Q: The target is an MmcQ/YjbR family DNA-binding protein from Pseudomonadota: MTGGGRYPPVMLTPDDVRRIALGQPEAYEADHHGMPSFRVGKKIFCTIHQDQPRAMLKLDPEDQRNLCEADPGVIEAVAGYWGANGSTFVWFEKVEAGRFADLMWMAWAQVAPKRLVALASTRIYKGG

The starting design is a 64-residue minibinder: FSPEFREFKEIVKRWARGGPGASEEIVERLSEELDRMVEKGLDFREMTSLELLRLYYKVVGKAR

Backbone model:
Amino acid sequence: MTGGGRYPPVMLTPDDVRRIALGQPEAYEADHHGMPSFRVGKKIFCTIHQDQPRAMLKLDPEDQRNLCEADPGVIEAVAGYWGANGSTFVWFEKVEAGRFADLMWMAWAQVAPKRLVALASTRIYKGG
Amino acid sequence: FSPEFREFKEIVKRWARGGPGASEEIVERLSEELDRMVEKGLDFREMTSLELLRLYYKVVGKAR
Repeated sequence: MTGGGRYPPVMLTPDDVRRIALGQPEAYEADHHGMPSFRVGKKIFCTIHQDQPRAMLKLDPEDQRNLCEADPGVIEAVAGYWGANGSTFVWFEKVEAGRFADLMWMAWAQVAPKRLVALASTRIYKGG
Repeated sequence: FSPEFREFKEIVKRWARGGPGASEEIVERLSEELDRMVEKGLDFREMTSLELLRLYYKVVGKAR
């Protein structure tokens, strides 16, 4: 996966975002003030905005800061109180599918019950 | 460092080169951070994809 200022060859759609969100363990969809929202254990980790090609992901504030610095213009904190609490916009047309799935995973893990996070852990090293 | 840890680092470096904000500088900083973590007792065999992802963006964010 490559980064940069241009759109990836295949841009994510809201339906792709929905599919990726619902792929998270025990995730379910519910309405949030007219927007699709995705939840685990009654907590929101993602909403899809209808008027612009962006999703909101609920992230740990340290992760949010690091991501906004890493990919400015693509990842940005929501203004004000909501952003201070970890609400983060991602302009998903500018993000490759695999990377966006990673971000969704981070958001899900932030709000999911710790037992689910532990069960879903995937070790990187397979050789030993 | 062990052959297994060197293999692990190559997996991580290859993954990192595909990320936003990637550069050879960032890849080397990540490698150096992994060295320090293992020297301090990190068991790289237990490191998860979530932990790596968070570490990657911490490294990228600090480099800016």

Where does it sit?

A: Its third helix lies against a helical surface of the target, which offers hydrophobic Trp105, Met106 and Ala109 alongside acidic Asp60, Asp63 and Asp102. The binder's first helix and the stretch leading into helix 3 hold a target loop, Ser121 to Tyr125, partly through backbone hydrogen bonds. These structures and the effects of every mutation are computed predictions, not measurements.

Q: What does L50F, early in helix 3, do?

A: Predicted affinity is about the same, so the starting design remains the current lead. Leu50 rests against target Trp105, Met106 and Ala109. Phenylalanine keeps Trp105 and Ala109 but loses Met106, so the larger ring seems to fit without adding anything.

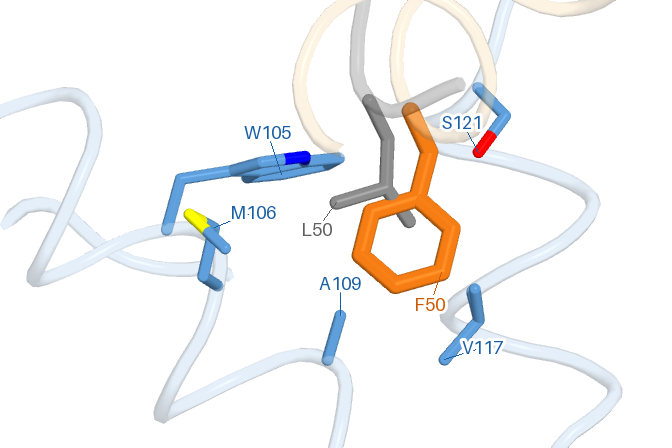
L50F beside target Trp105, Met106 and Ala109, with the old side chain gray, the new one orange and target residues blue. The close-ups each come from a single predicted structure, whose polar contacts are dashed; the text counts only contacts that most of the models share.

Q: And G61Y, near the binder's C-terminus?

A: It is predicted to leave binding essentially unchanged and is not kept. Gly61 only grazes target Asn66 and Glu69, whereas tyrosine lies against Leu67, Ala70 and Arg99 and hydrogen-bonds to that arginine. Binder Arg64 loses its hold on target Glu69, which may offset the gain.

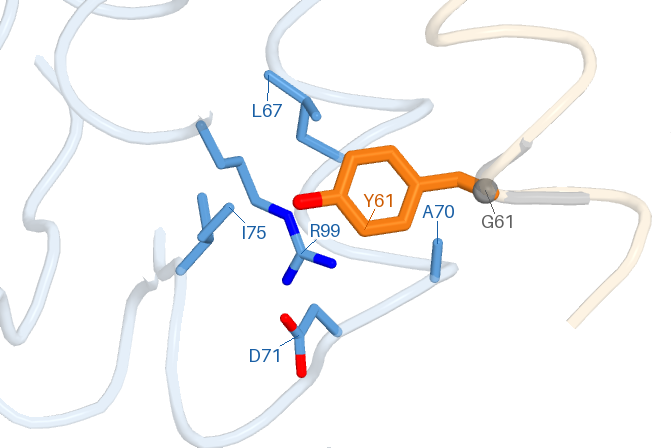
G61Y near target Leu67, Ala70 and Arg99, with the old binder laid onto the new pose.

Q: What about E46Q, in the loop before helix 3?

A: Predicted affinity hardly moves, and Glu46 stays. Its salt bridge to target Arg123 becomes a hydrogen bond from neutral glutamine, while binder Ser49 and Tyr57 gain contact with target Trp105 and Met106, respectively.

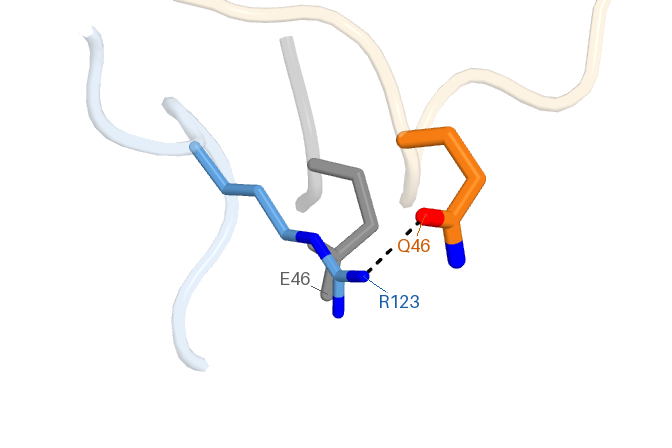
E46Q next to target Arg123.

Q: Does reversing that charge with E46K matter?

A: No appreciable change in binding is predicted, so the current lead stands. Lysine scarcely reaches target Arg123, and binder Arg64 lets go of target Glu69. Both mutants at position 46 suggest that its salt bridge contributes little, as is common for ion pairs open to water.

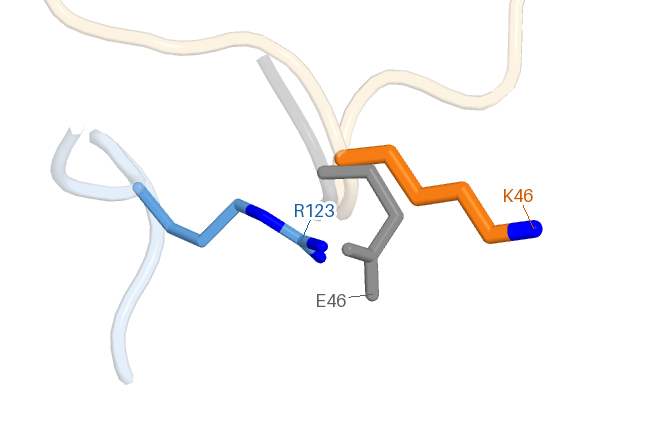
E46K with target Arg123.

Q: How does the double mutant L53V/G61A fare?

A: It is predicted to improve binding and becomes the current lead. In helix 3, Val53 keeps leucine's contacts with target Asp102 and Met106 and adds Trp105. The methyl group of Ala61 settles against target Asn66, which glycine only brushes, and binder Arg54 gains contact with target Met106. Alanine also favors helices more than glycine does, but this mutant cannot apportion the credit.

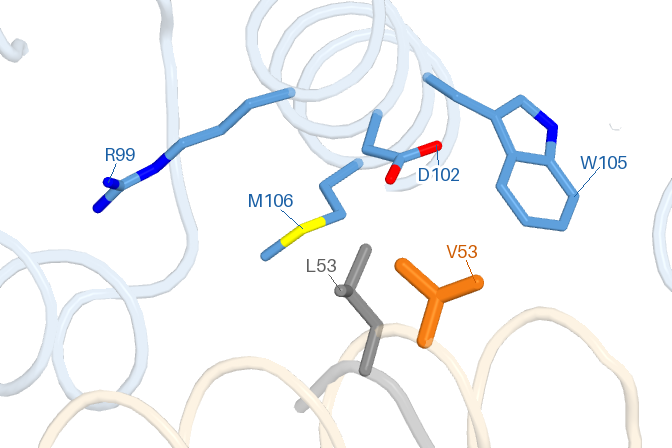
L53V among target Arg99, Asp102, Trp105 and Met106.

Q: What happens with F44L, in the loop before helix 3?

A: Predicted affinity is lower, so Phe44 stays. Its ring lies against target Tyr125, while leucine makes no lasting contact with the target. The reach and flat face of an aromatic side chain probably matter here.

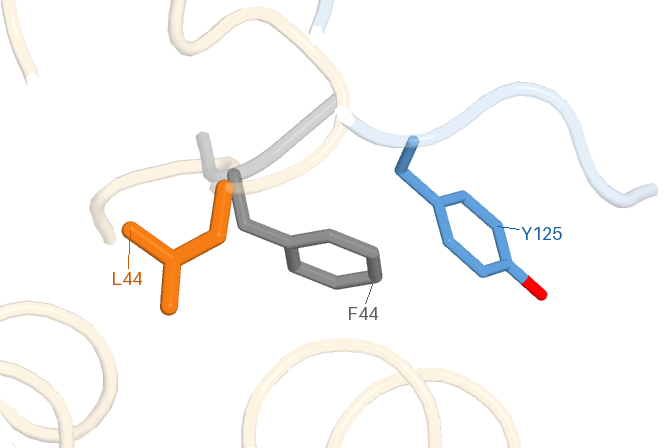
F44L near target Tyr125.

Q: And I11L/V53A, in helices 1 and 3?

A: This pair is predicted to impair binding severely and is discarded. Val53 touches target Asp102, Trp105 and Met106, but alanine only skims Met106. Binder Arg64 also loses target Ala70. Position 11 is marginal either way, with isoleucine grazing target Ile124 and Tyr125 and leucine only the latter. A gap left at position 53 is the likelier cause, though neither mutation is isolated.

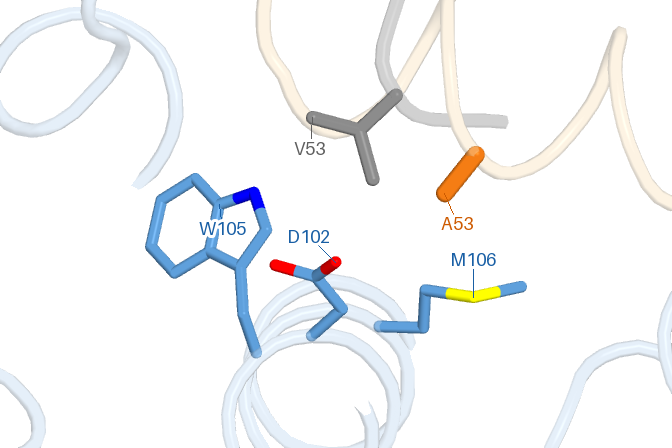
V53A facing target Asp102, Trp105 and Met106.

Q: What does E7L/L50Q do in those same helices?

A: Predicted affinity is far lower, and neither mutation is kept. Leu7 loses the packing and hydrogen bond that Glu7 makes with target Tyr125, although binder Glu4 picks up a hydrogen bond there. Gln50 retains target Trp105 but gives up Met106, Ala109 and a backbone hydrogen bond to Ser121, and binder Thr48 loses its bond to that serine too. A polar amide plausibly suits this hydrophobic patch poorly, but both mutations may contribute.

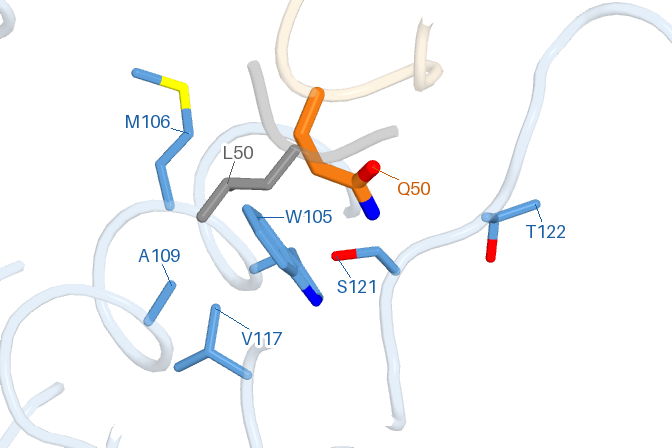
L50Q beside target Trp105, Met106, Ala109 and Ser121.

Q: What about S49T, at the start of helix 3?

A: It is predicted to boost binding, making this mutant the current lead. Like serine, Thr49 hydrogen-bonds to target Ser121 and pairs backbone to backbone with Thr122, but it adds another hydrogen bond to the Thr122 backbone. Its extra methyl group may hold the hydroxyl in a useful orientation.

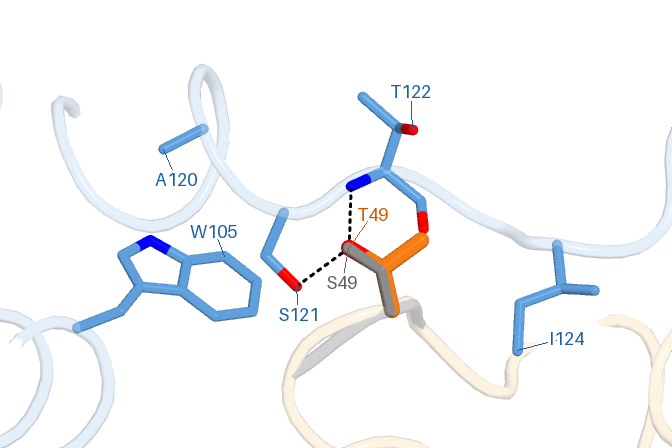
S49T with target Trp105, Ser121 and Thr122.

Q: How does R29E/A61G compare?

A: Predicted affinity is lower, so the current lead holds. Position 29, in helix 2, has no stable target contact with either charge. Gly61 loses alanine's snug contact with target Asn66, and binder Arg64 loses a salt bridge to target Asp71, although Tyr57 and Lys58 gain contact with target Leu67 and Asn66. Glycine may loosen this end of the binder, but an indirect effect of R29E remains possible.

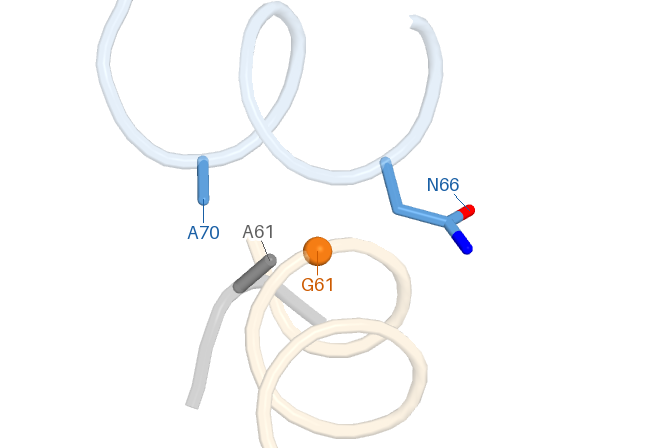
A61G near target Asn66 and Ala70.

Q: And restoring two starting residues with T49S/A61G?

A: That is predicted to diminish binding, and Thr49 and Ala61 stay. Ser49 touches target Trp105 and keeps the backbone pairing with Thr122, but lacks threonine's other hydrogen bonds. Gly61 again only brushes target Asn66. Binder Lys58 and Arg64 lose salt bridges to target Glu62 and Asp71, and new packing by binder Tyr57 and Val60 apparently fails to compensate.

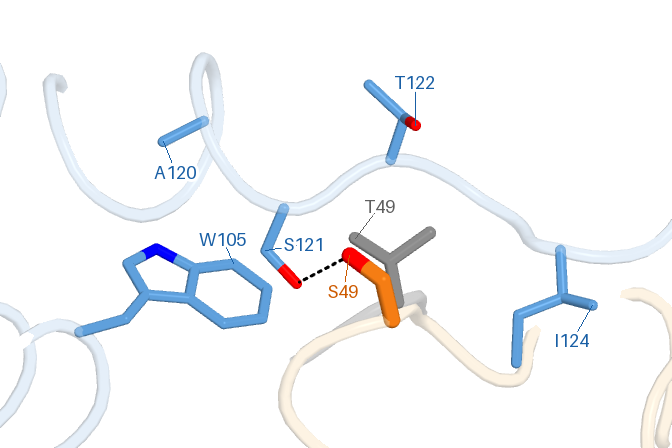
T49S alongside target Trp105, Ser121 and Thr122.

Q: What comes of E4L/L50F?

A: Predicted affinity is much lower, and the pair is dropped. Leu4 makes only glancing contact with target Tyr125, where Glu4 packs, and binder Glu7 loses both its packing and its hydrogen bond there. Phe50 keeps leucine's contacts, while binder Arg45 gains target Tyr125 and Thr49 adds a backbone bond to target Ser121. The disturbance around Tyr125 is a plausible cause, though the phenylalanine may share the blame.

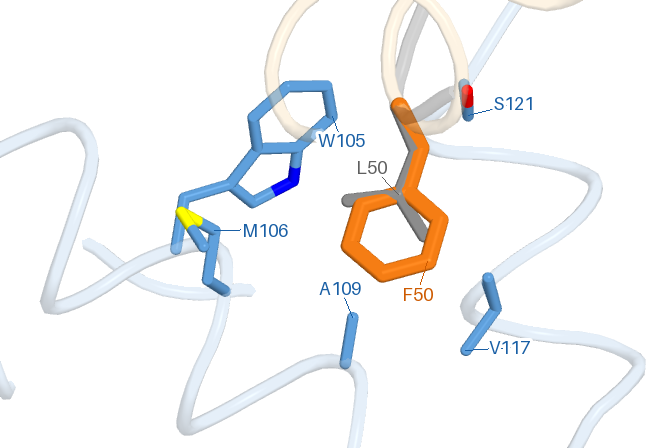
L50F against target Trp105, Met106, Ala109 and Ser121.

Q: What if T49V replaces the hydroxyl with a methyl group?

A: The swap is predicted to impair binding, so threonine remains. Valine has a similar shape, touches target Trp105 and Thr122 and preserves the backbone pairing, but its side chain cannot hydrogen-bond. Binder Thr48 and Leu50 also lose their bonds to target Ser121, which suggests that the hydroxyl organizes a small polar network.

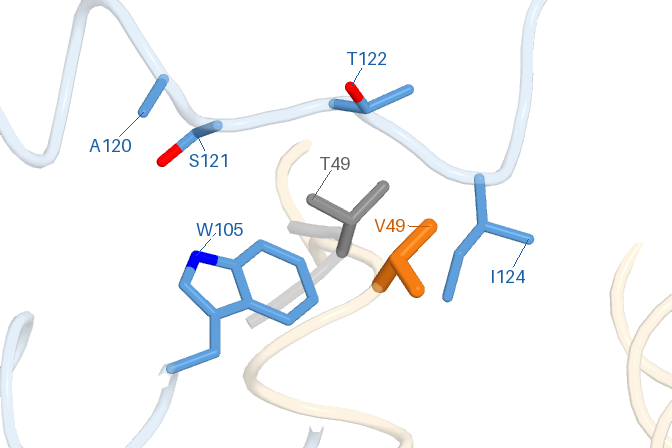
T49V near target Trp105, Ser121 and Thr122.

Q: And G19K, in the loop after helix 1?

A: Predicted affinity is higher, and this mutant takes over as the current lead. Gly19 has no persistent target contact, whereas lysine reaches target Asp102 to form a salt bridge. That pairing appears to outweigh the lost contact between binder Pro20 and target Arg99.

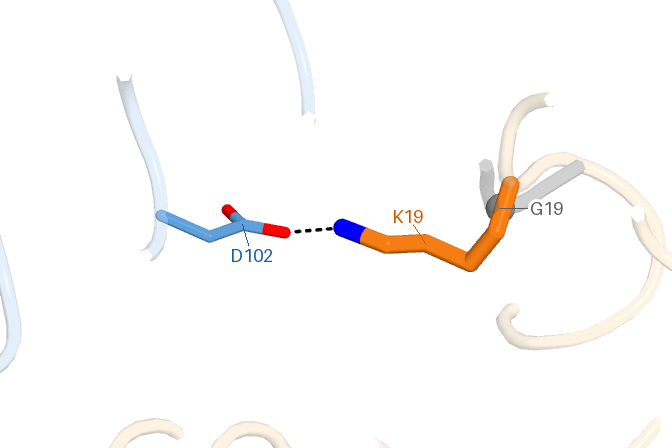
G19K with target Asp102.

Q: What does L50F alone do in this background?

A: Here it is predicted to diminish binding, so Leu50 stays. Both residues contact target Trp105, Met106 and Ala109 and bond through the backbone to Ser121. Only the packing of binder Thr48 against that serine disappears, so the contacts explain little. The ring is tolerated in the starting design and may be harder to accommodate beside Thr49 and Val53.

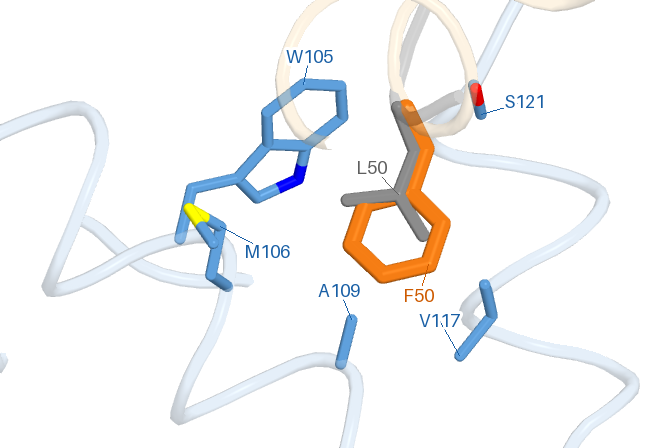
L50F among target Trp105, Met106, Ala109, Val117 and Ser121.

Q: How about going back to leucine with V53L?

A: Predicted affinity is roughly level, and Val53 is retained. Leucine meets the same target residues, Asp102, Trp105 and Met106, while binder Leu50 and Arg54 lose contact with Met106. Either side chain seems adequate, which hints that Ala61 matters in the L53V/G61A gain, although the background now differs.

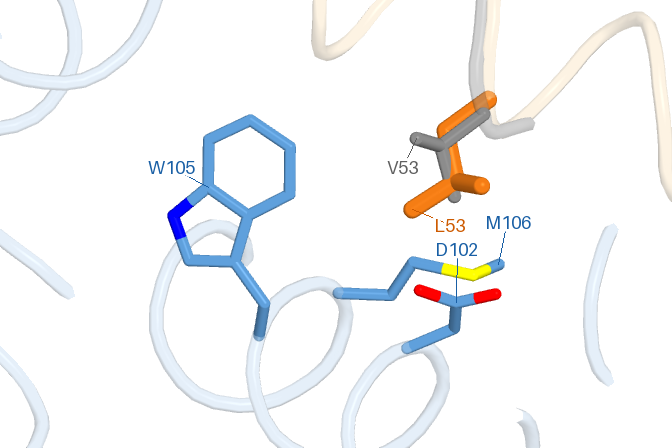
V53L facing target Asp102, Trp105 and Met106.

Q: What is the effect of F5Y, in helix 1?

A: Binding is predicted to stay much as it is, and the mutation is not carried forward. Neither ring makes sustained contact with the target, so the added hydroxyl has no evident partner there.

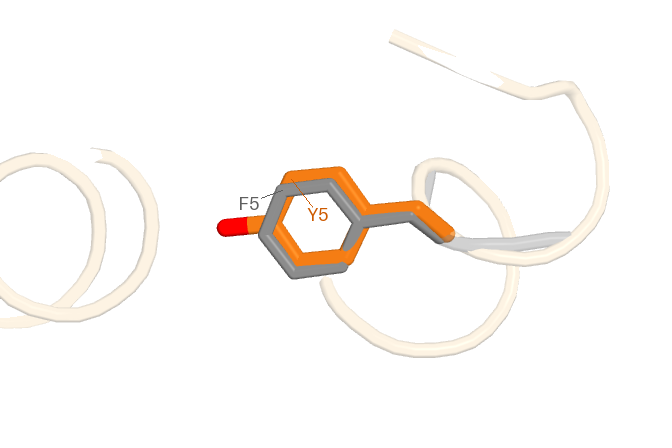
F5Y, with no target residue close enough to be drawn.

Q: And I11E, further along that helix?

A: It makes little difference to predicted affinity, so Ile11 stays. Isoleucine grazes target Ile124 and Tyr125, and glutamate only Ile124. Binder Glu7 loses its contacts with target Tyr125 as binder Arg45 gains one. The same exchange occurs in E4L/L50F, so it is unlikely to explain that large drop by itself.

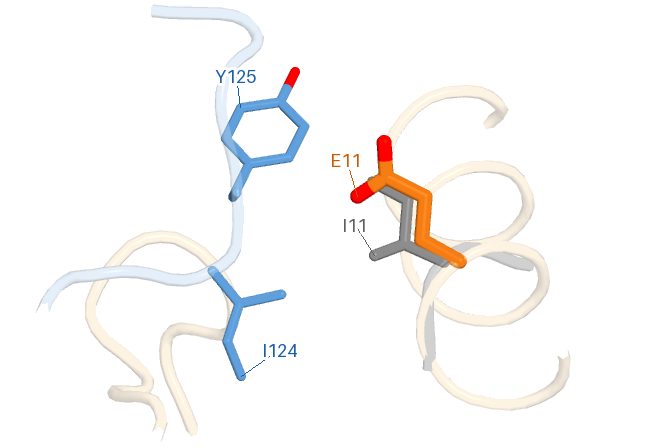
I11E near target Ile124 and Tyr125.

Q: Which design comes out best overall?

A: The G19K/S49T/L53V/G61A mutant, whose predicted affinity is far higher than that of the starting design and whose interface is modelled with confidence: FSPEFREFKEIVKRWARGKPGASEEIVERLSEELDRMVEKGLDFREMTTLELVRLYYKVVAKAR

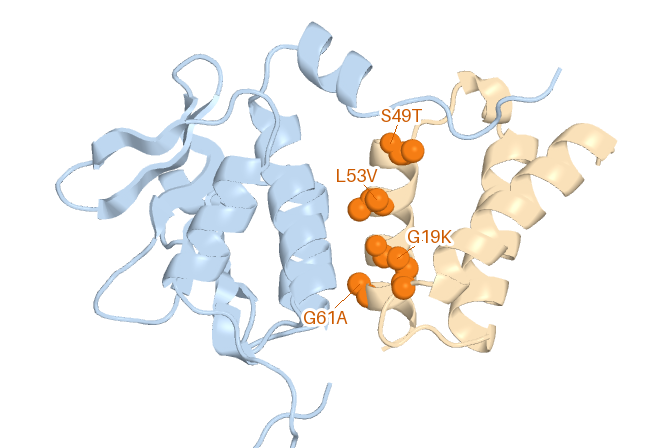
The final complex, with the target pale blue, the binder pale orange and side chains that differ from the start as orange spheres.

Q: What does this target want from a binder?

A: Along the target's loop, the predictions favor backbone pairing from binder Met47 and Thr49, with threonine preferred to serine or valine at 49, and aromatic Phe44 against target Tyr125. The target's Trp105 and Met106 patch suits medium aliphatic side chains: leucine at binder position 50, and valine or leucine at 53. Around it, the favored design sets positive charges against the target's acids, with Lys19 meeting Asp102, Arg54 meeting Asp60 and Asp63, and Lys58 meeting Glu62, though only Lys19 is examined on its own. Alanine appears useful at binder position 61, while 5, 11 and 46 tolerate the single mutations tried.

The predictions argue against leucine at 44, losing the hydroxyl at 49 and, once the other gains are in place, phenylalanine at 50. They also disfavor glutamine at 50, alanine at 53, glycine at 61 and leucine at 4 or 7, although that evidence comes only from paired mutations.